# Nanobody substitutions at the surface of an ArsR/SmtB family regulator

The target is a metalloregulator of the ArsR/SmtB transcription factor family, from Alteromonadaceae. Its binding site is largely helical, with adjoining loops, and mixes nonpolar and polar side chains. All structures and binding effects described here come from calculation rather than experiment.

Target sequence: MKMQTEHFFRCLADPVRLNLVLLLMHNSNKGELCSCELAEVLNEKLSTVSRHLVLLRNKGIVKENRHELWLYYQMSDELPSWAQDILNSCYQGNQHRLLALPALFQGKGEQRLCS

Starting nanobody (VHH): EVQLVESGGGLVQPGGSLRLSCTTSTSLSSFVVAGWYRQAPGKQRELVASITRSGSTYYADSMKGRFTISRDNARNTVFLEMNNLTTEDTAVYYCNAVKQERRIQYTNYWGQGTQVTVSS

Predicted starting complex, target first:
């Protein structure tokens, strides 16, 4: 209810932030993902991904939890219904953008630096 | 428990055709997206084709025009028709289906894979 519509769209009008959101939705059965896992999957610098995740958190799109030395992210529980509907439609029409995700979902047995 | 069972793989000569089937243990209409991926030896798993619950399709560029994905909700089955096969289509083909659990939460399900070998 507190999210302004224009701010929501502006935040998602960036390829990296959109892919982070789609990735978190795609992986939601794992609960939360750390910033280094997200950076590895997207083939982006950790510093770039971390900056985008802070922007997403500040807009209430994702939520952040600290576990020891690392920050973990998941989709916010407080997203309004209209935003969830937009994201669901976006996800369903754009799943092909996430071509590398099966390897991450297989849980290669070890996480690099995050756990 | 959700299970995906692939069938229809096998050995085929170049230029031949195969039809892959993937049967879901729960209603196919409960999945928002289903599709086919493949993995050749030494290569990354790649998307071949996908189909949404509403029937919209997507094909990777290299498969466009040769492969057709379809779904049959009554039989809980997703099909991949593969025509004009070449040795470069040799791979393990995996069925994938995506279920919306609640809100903006999704779970991916995978089959065990079916081997397609194109060889003369």
């Amino acid at each position: 209810m507190k999210m302004q519509t224009e701010h929501f769209f502006r935040c998602l009008a960036d390829p990296v932030r959109l892919n982070l959101v789609l990735l978190l939705m795609h992986n939601s059965n794992k609960g939360e993902l750390c910033s280094c896992e997200l950076a590895e999957v997207l083939n982006e610098k950790l510093s770039t991904v971390s900056r985008h995740l802070v922007l997403l958190r500040n807009k209430g799109i994702v939520k952040e939890n600290r576990h020891e030395l690392w920050l973990y992210y998941q989709m916010s529980d407080e997203l309004p219904s209209w935003a969830q509907d937009i994201l669901n439609s976006c996800y369903q029409g754009n799943q092909h953008r996430l071509l590398a995700l099966p390897a991450l979902f297989q849980g290669k047995g070890e996480q690099r630096l995050c756990s | 428990e959700v299970q995906l069972v692939e069938s229809g793989g096998g050995l085929v000569q170049p230029g031949g055709s195969l039809r892959l089937s993937c049967t879901t243990s729960t209603s196919l209409s409960s999945f928002v997206v289903a599709g086919w991926y493949r993995q050749a030896p030494g290569k990354q798993r790649e998307l071949v084709a996908s189909i949404t619950r509403s029937g919209s399709t997507y094909y990777a560029d290299s498969m466009k025009g040769r492969f057709t994905i379809s779904r049959d909700n009554a039989r809980n089955t997703v099909f991949l028709e593969m025509n004009n096969l070449t040795t470069e289509d040799t791979a393990v083909y995996y069925c994938n289906a995506v279920k919306q659990e609640r809100r903006i939460q999704y779970t991916n399900y995978w089959g065990q894979g079916t081997q397609v070998t194109v060889s003369s």

Numbering is sequential along each chain and follows no antibody scheme. Substitutions are always in the binder, and each variant is built from and compared with the current lead, initially the starting nanobody.

## CDR3 and its flanking contacts

The first variant, V32L in CDR1 with V98K in CDR3, is computed to be unfavorable. The original valines rest against target Q92 and Y91, respectively. Larger side chains, one of them charged, may fit poorly here, but the variant has no reliable pose to show this.

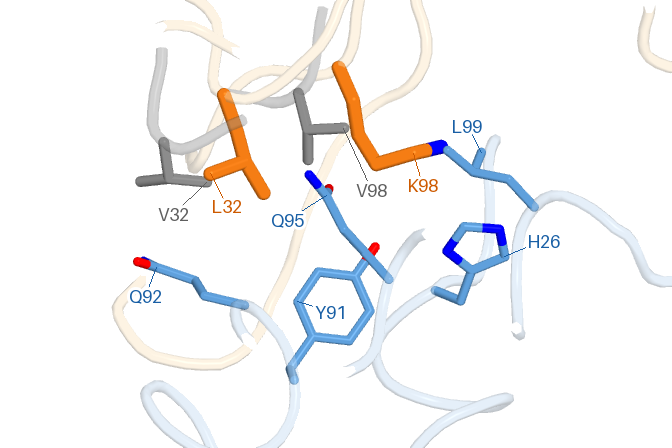
V32L and V98K near target Y91, Q92 and Q95, with old side chains in gray, new ones in orange and target residues in blue. In every panel, a dashed line is a polar contact in that particular model; only those that persist from model to model count as bonds in the text.

With R103K and Y106N in CDR3, the modelled interaction gets weaker. Lysine still touches target Q84 but lacks the backbone hydrogen bond to target N88. Binder Y106 lies against target M25 and Y91 and hydrogen-bonds to N88. Asparagine keeps only polar links to target M25 and S28, and the binder shifts. Loss of the ring's packing is a plausible cause.

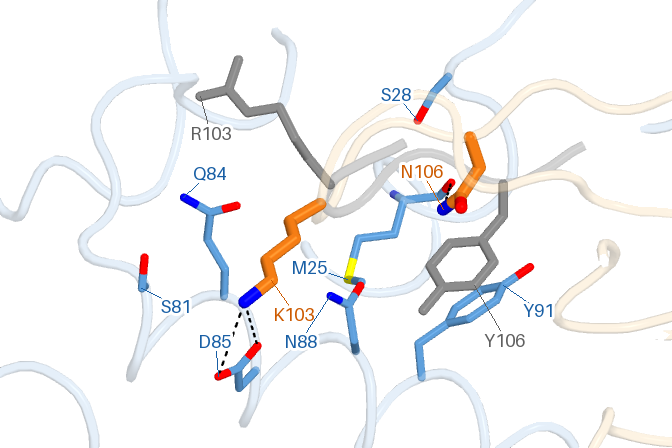
Y106N and R103K with target M25, Q84, N88 and Y91.

Combining T52I and Y58D in CDR2 with Y106F leaves predicted binding about the same, so the lead is retained. Position 52 still only grazes target Q92, and aspartate gives up the tyrosine's contact with target H96. Phenylalanine loses the hydrogen bonds to target N88 and S28 but preserves packing on M25 and Y91, suggesting that the ring matters more than its hydroxyl.

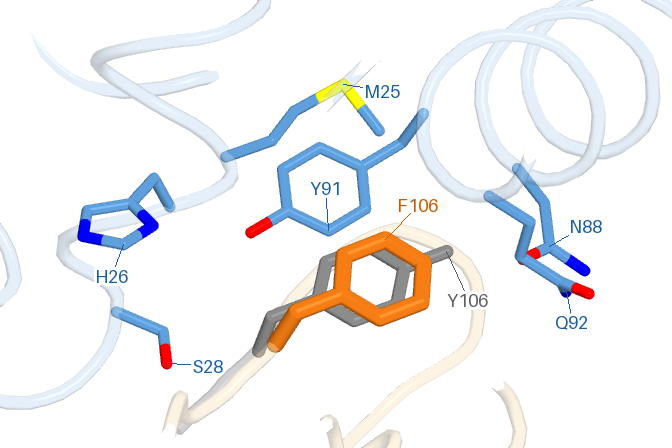
Y106F with target M25, N88 and Y91.

The CDR3 pair I104L and Q105K is favored by the calculation and becomes the current lead. Leucine keeps the isoleucine's contacts with target M25, M75 and Q84, reaches L87 as well, and hydrogen-bonds to N88 through its backbone. Lysine, like glutamine, lies against target S28. Leucine's branching may suit this mostly nonpolar patch better, although the two substitutions are not tested separately.

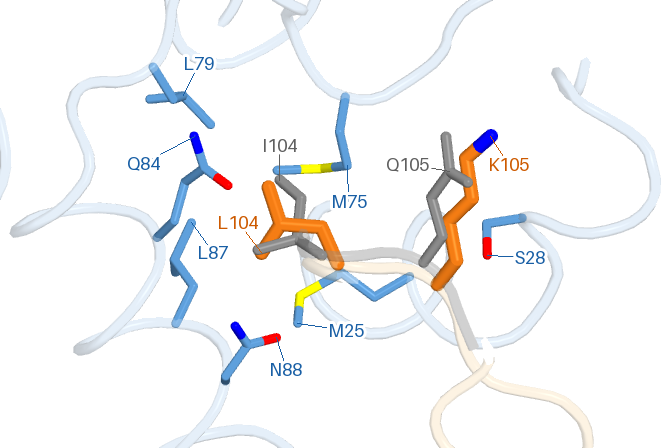
I104L and Q105K with target M25, S28, M75, Q84 and L87.

## The surface around target M25

A variant carrying Y106G and T107G is much less likely to bind, by the model, and has no dependable pose. Binder T107 only brushes target N29, whereas Y106 packs against target M25, N88, Y91 and Q92. Paired glycines remove that packing and probably loosen the loop.

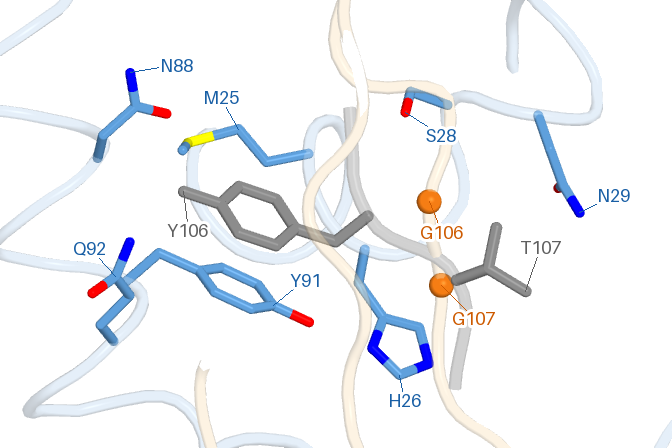
Y106G and T107G, laid onto the earlier design's pose, near target M25, N29 and Y91.

R103H with Y106R is computed to be strongly unfavorable, and its placement is uncertain. In the lead, binder R103 touches target Q84. Histidine has less reach, while arginine at 106 would bring a flexible, charged group to the target's M25 and Y91, where a ring lay.

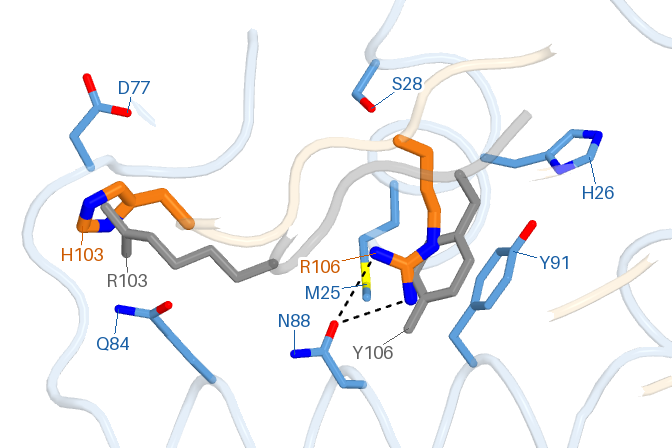
Y106R and R103H with target M25, Q84 and Y91.

Y58V and Y106T give what is expected to be a weaker binder. Valine contacts target H96 and L99, where this lead's Y58 has no stable partner. Threonine hydrogen-bonds to target M25, H26 and S28 and still touches Y91, but it no longer packs on M25, N88 or Q92, and the pose moves. The new contacts apparently do not make up for the ring.

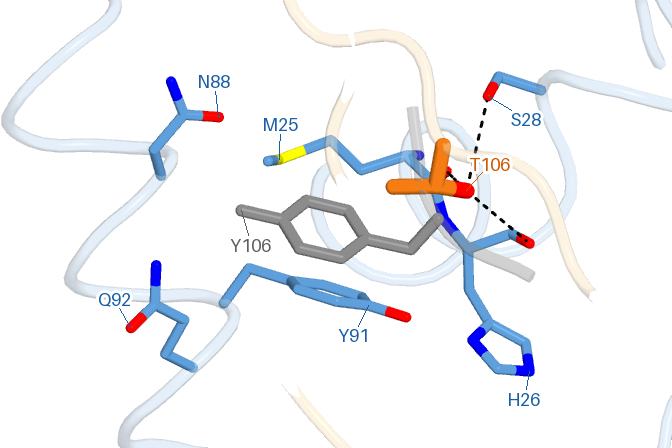
Y106T with target M25, H26, S28 and Y91.

When R103H, L104F and K105S are combined, the modelled interaction gets much weaker. These positions face target Q84, the M25/M75/L87 patch and S28, respectively. Phenylalanine may be too bulky for the leucine's place, but without a credible pose the cause remains open.

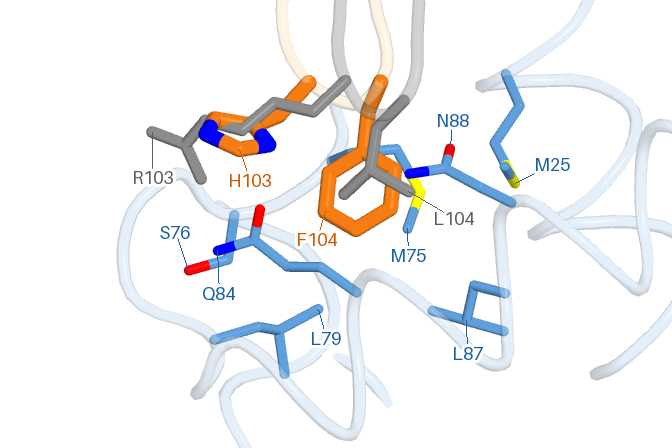
L104F and R103H with target M25, M75, Q84 and L87.

Y58H together with Y106W is heavily disfavored by the calculation, and no pose is well defined. Binder Y58 has no lasting contact to lose, so suspicion falls on tryptophan. Its larger ring system may not fit where tyrosine meets target M25 and Y91.

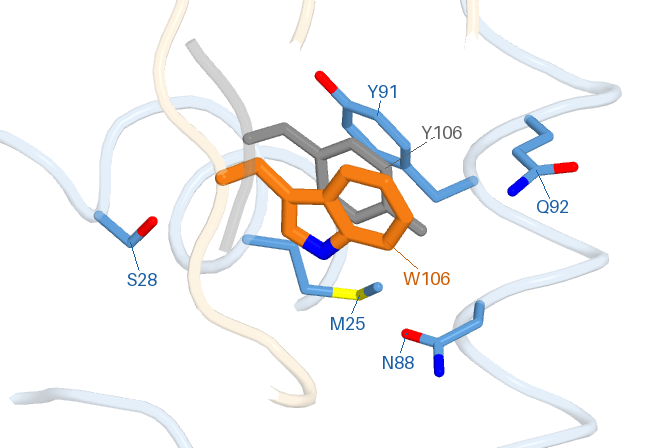
Y106W with target M25, N88 and Y91.

The combination of Y58L, L104F and Y106M is expected to be a far weaker binder. It replaces both side chains that pack on target M25, and the model cannot place it with confidence. Nonpolar character alone seems insufficient, so shape probably matters too.

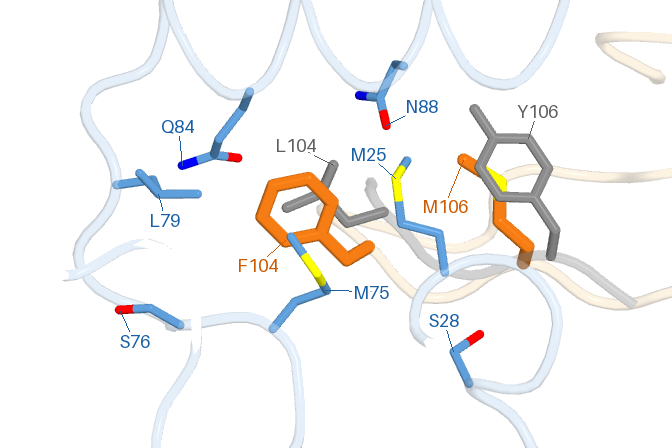
L104F and Y106M with target M25, M75 and N88.

With T52W and L104F, binding is much less likely, by the model. Tryptophan reaches target Q95, L98 and L99, where threonine has no persistent contact. Phenylalanine keeps target M25, M75 and Q84 and adds L79, but loses L87 and the backbone hydrogen bond to N88. The binder shifts, and its V32 leaves target Q92. Every variant containing L104F fares badly, which suggests a size limit at 104, although each carries other changes.

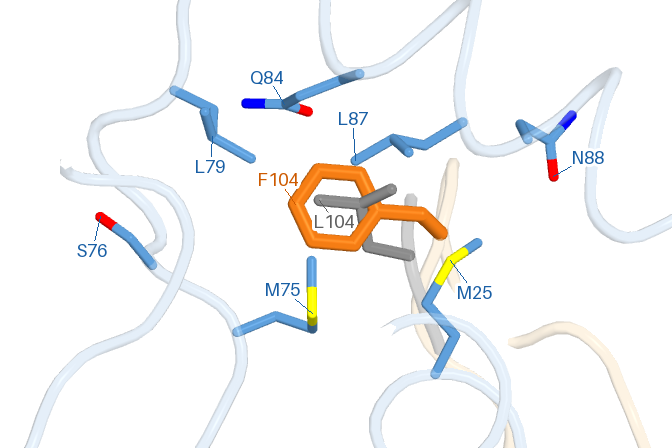
L104F with target M25, M75, L79 and L87.

## CDR1 and the helical face around target Q95

V33W in CDR1 with K105F in CDR3 is computed to be favorable, and both are carried forward. Valine touches only target Q92, whereas tryptophan spreads across Y91, Q92, Q95 and L98. The pose adjusts, and binder S50 gains a hydrogen bond to target Q95. The new phenylalanine only skims target M25 and S28, so the broad indole ring is the likelier source of the gain.

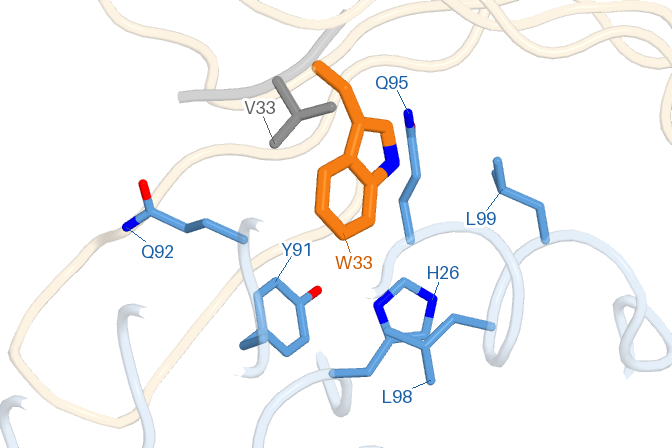
V33W with target Y91, Q92, Q95 and L98.

For W33V, F105Y and N108Q, the modelled interaction gets weaker. Tyrosine gains contacts with target G31 and M75, and glutamine bonds to target H26, whose backbone the asparagine engaged. Valine, however, touches only target Q95, and binder S50 loses its hydrogen bond. The result is consistent with tryptophan being valuable at 33.

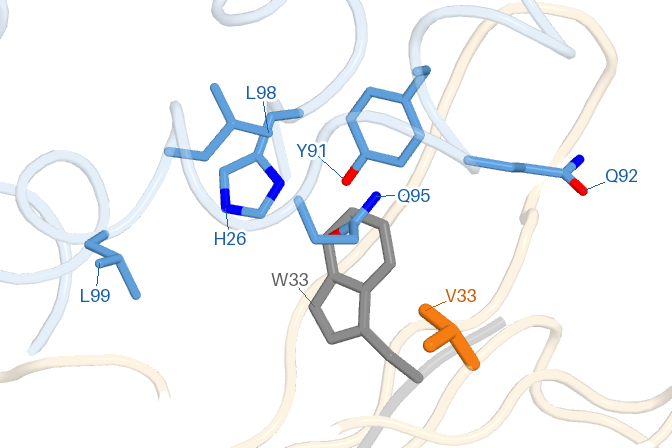
W33V with target Y91, Q92, Q95 and L98.

## CDR3 beside target Q84 and N88

R103T, T107V and N108Q yield what is expected to be a stronger binder, and this variant becomes the current lead. Arginine contacts target S81 and Q84 and forms a salt bridge with D85, while threonine instead hydrogen-bonds to Q84 and N88. Valine only just meets target N27, and glutamine packs on target H26 in place of a hydrogen bond. Binder Y106 also gains a backbone pairing with target N27. A short polar side chain may let CDR3 sit more snugly, though the credit cannot be divided.

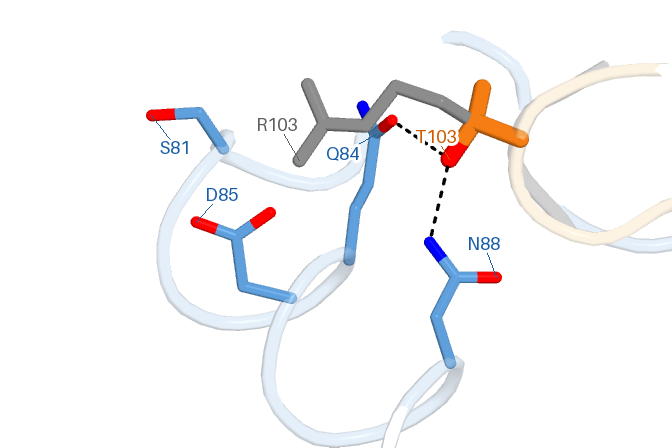
R103T with target S81, Q84, D85 and N88.

S50H in CDR2, combined with L104A and Y106D, is strongly disfavored by the calculation and gives no trustworthy pose. Histidine replaces a serine bonded to target Q95. Alanine removes most of the side chain covering target M25, M75 and L87, and aspartate would put a charge against M25 and Y91. Any of these could be costly.

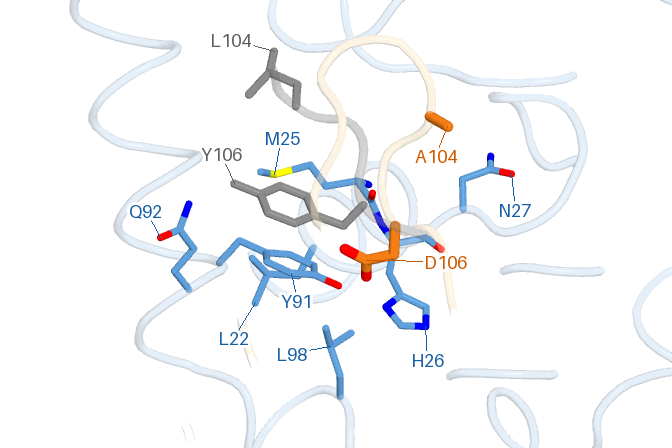
Y106D and L104A, laid onto the earlier design's pose, near target M25, N27 and Y91.

The reversions W33V and T103R are computed to be highly unfavorable. Valine keeps target Q95 but loses Y91 and L98. Arginine restores the salt bridge to target D85 and gives up threonine's hydrogen bonds to Q84 and N88. Binder S50, T52 and R53 also lose contacts with target Q95 or Q92. The salt bridge does not appear to offset these combined losses.

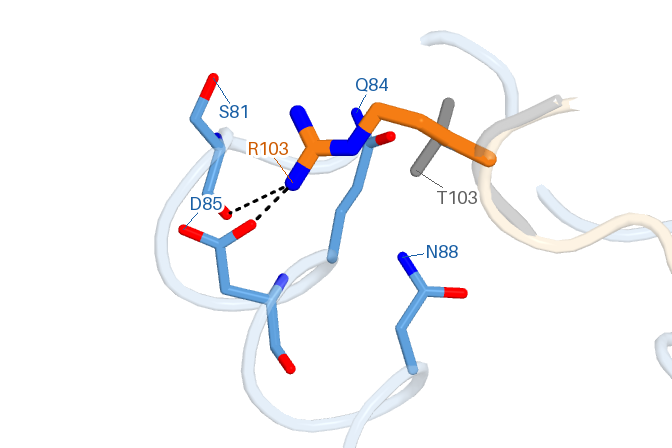
T103R with target S81, Q84, D85 and N88.

## The interface as a whole

The best design carries V33W, R103T, I104L, Q105F, T107V and N108Q. It has a confidently modelled interface and is predicted to bind far better than the starting nanobody.

Final sequence: EVQLVESGGGLVQPGGSLRLSCTTSTSLSSFVWAGWYRQAPGKQRELVASITRSGSTYYADSMKGRFTISRDNARNTVFLEMNNLTTEDTAVYYCNAVKQERTLFYVQYWGQGTQVTVSS

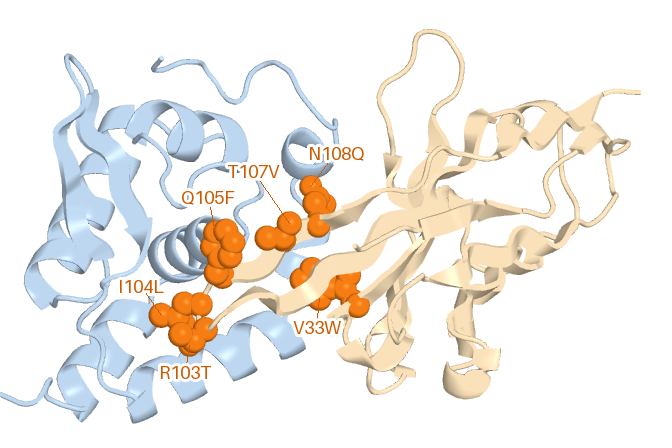
The final complex, with the target in pale blue, the binder in pale orange and side chains that differ from the start as orange spheres.

The predictions favor a binder whose side chains closely match the shape of this surface at a few positions. Position 104 suits leucine, against target M25, M75 and L87. Position 106 suits tyrosine, with phenylalanine apparently tolerated, against target M25 and Y91. Position 33 suits tryptophan, spanning target Y91, Q95 and L98. Around these, the favored design uses small hydroxyl side chains, with binder T103 bonding to target Q84 and N88 and binder S50 to target Q95.

The calculations argue against phenylalanine or alanine at 104, against small, charged, flexible or oversized replacements at 106, against returning to valine at 33, and against pairing leucine at 32 with lysine at 98. Because substitutions are always tested in combination, these preferences are inferences. Added contacts elsewhere, even a salt bridge, do not rescue predicted binding in the variants that disturb this central packing.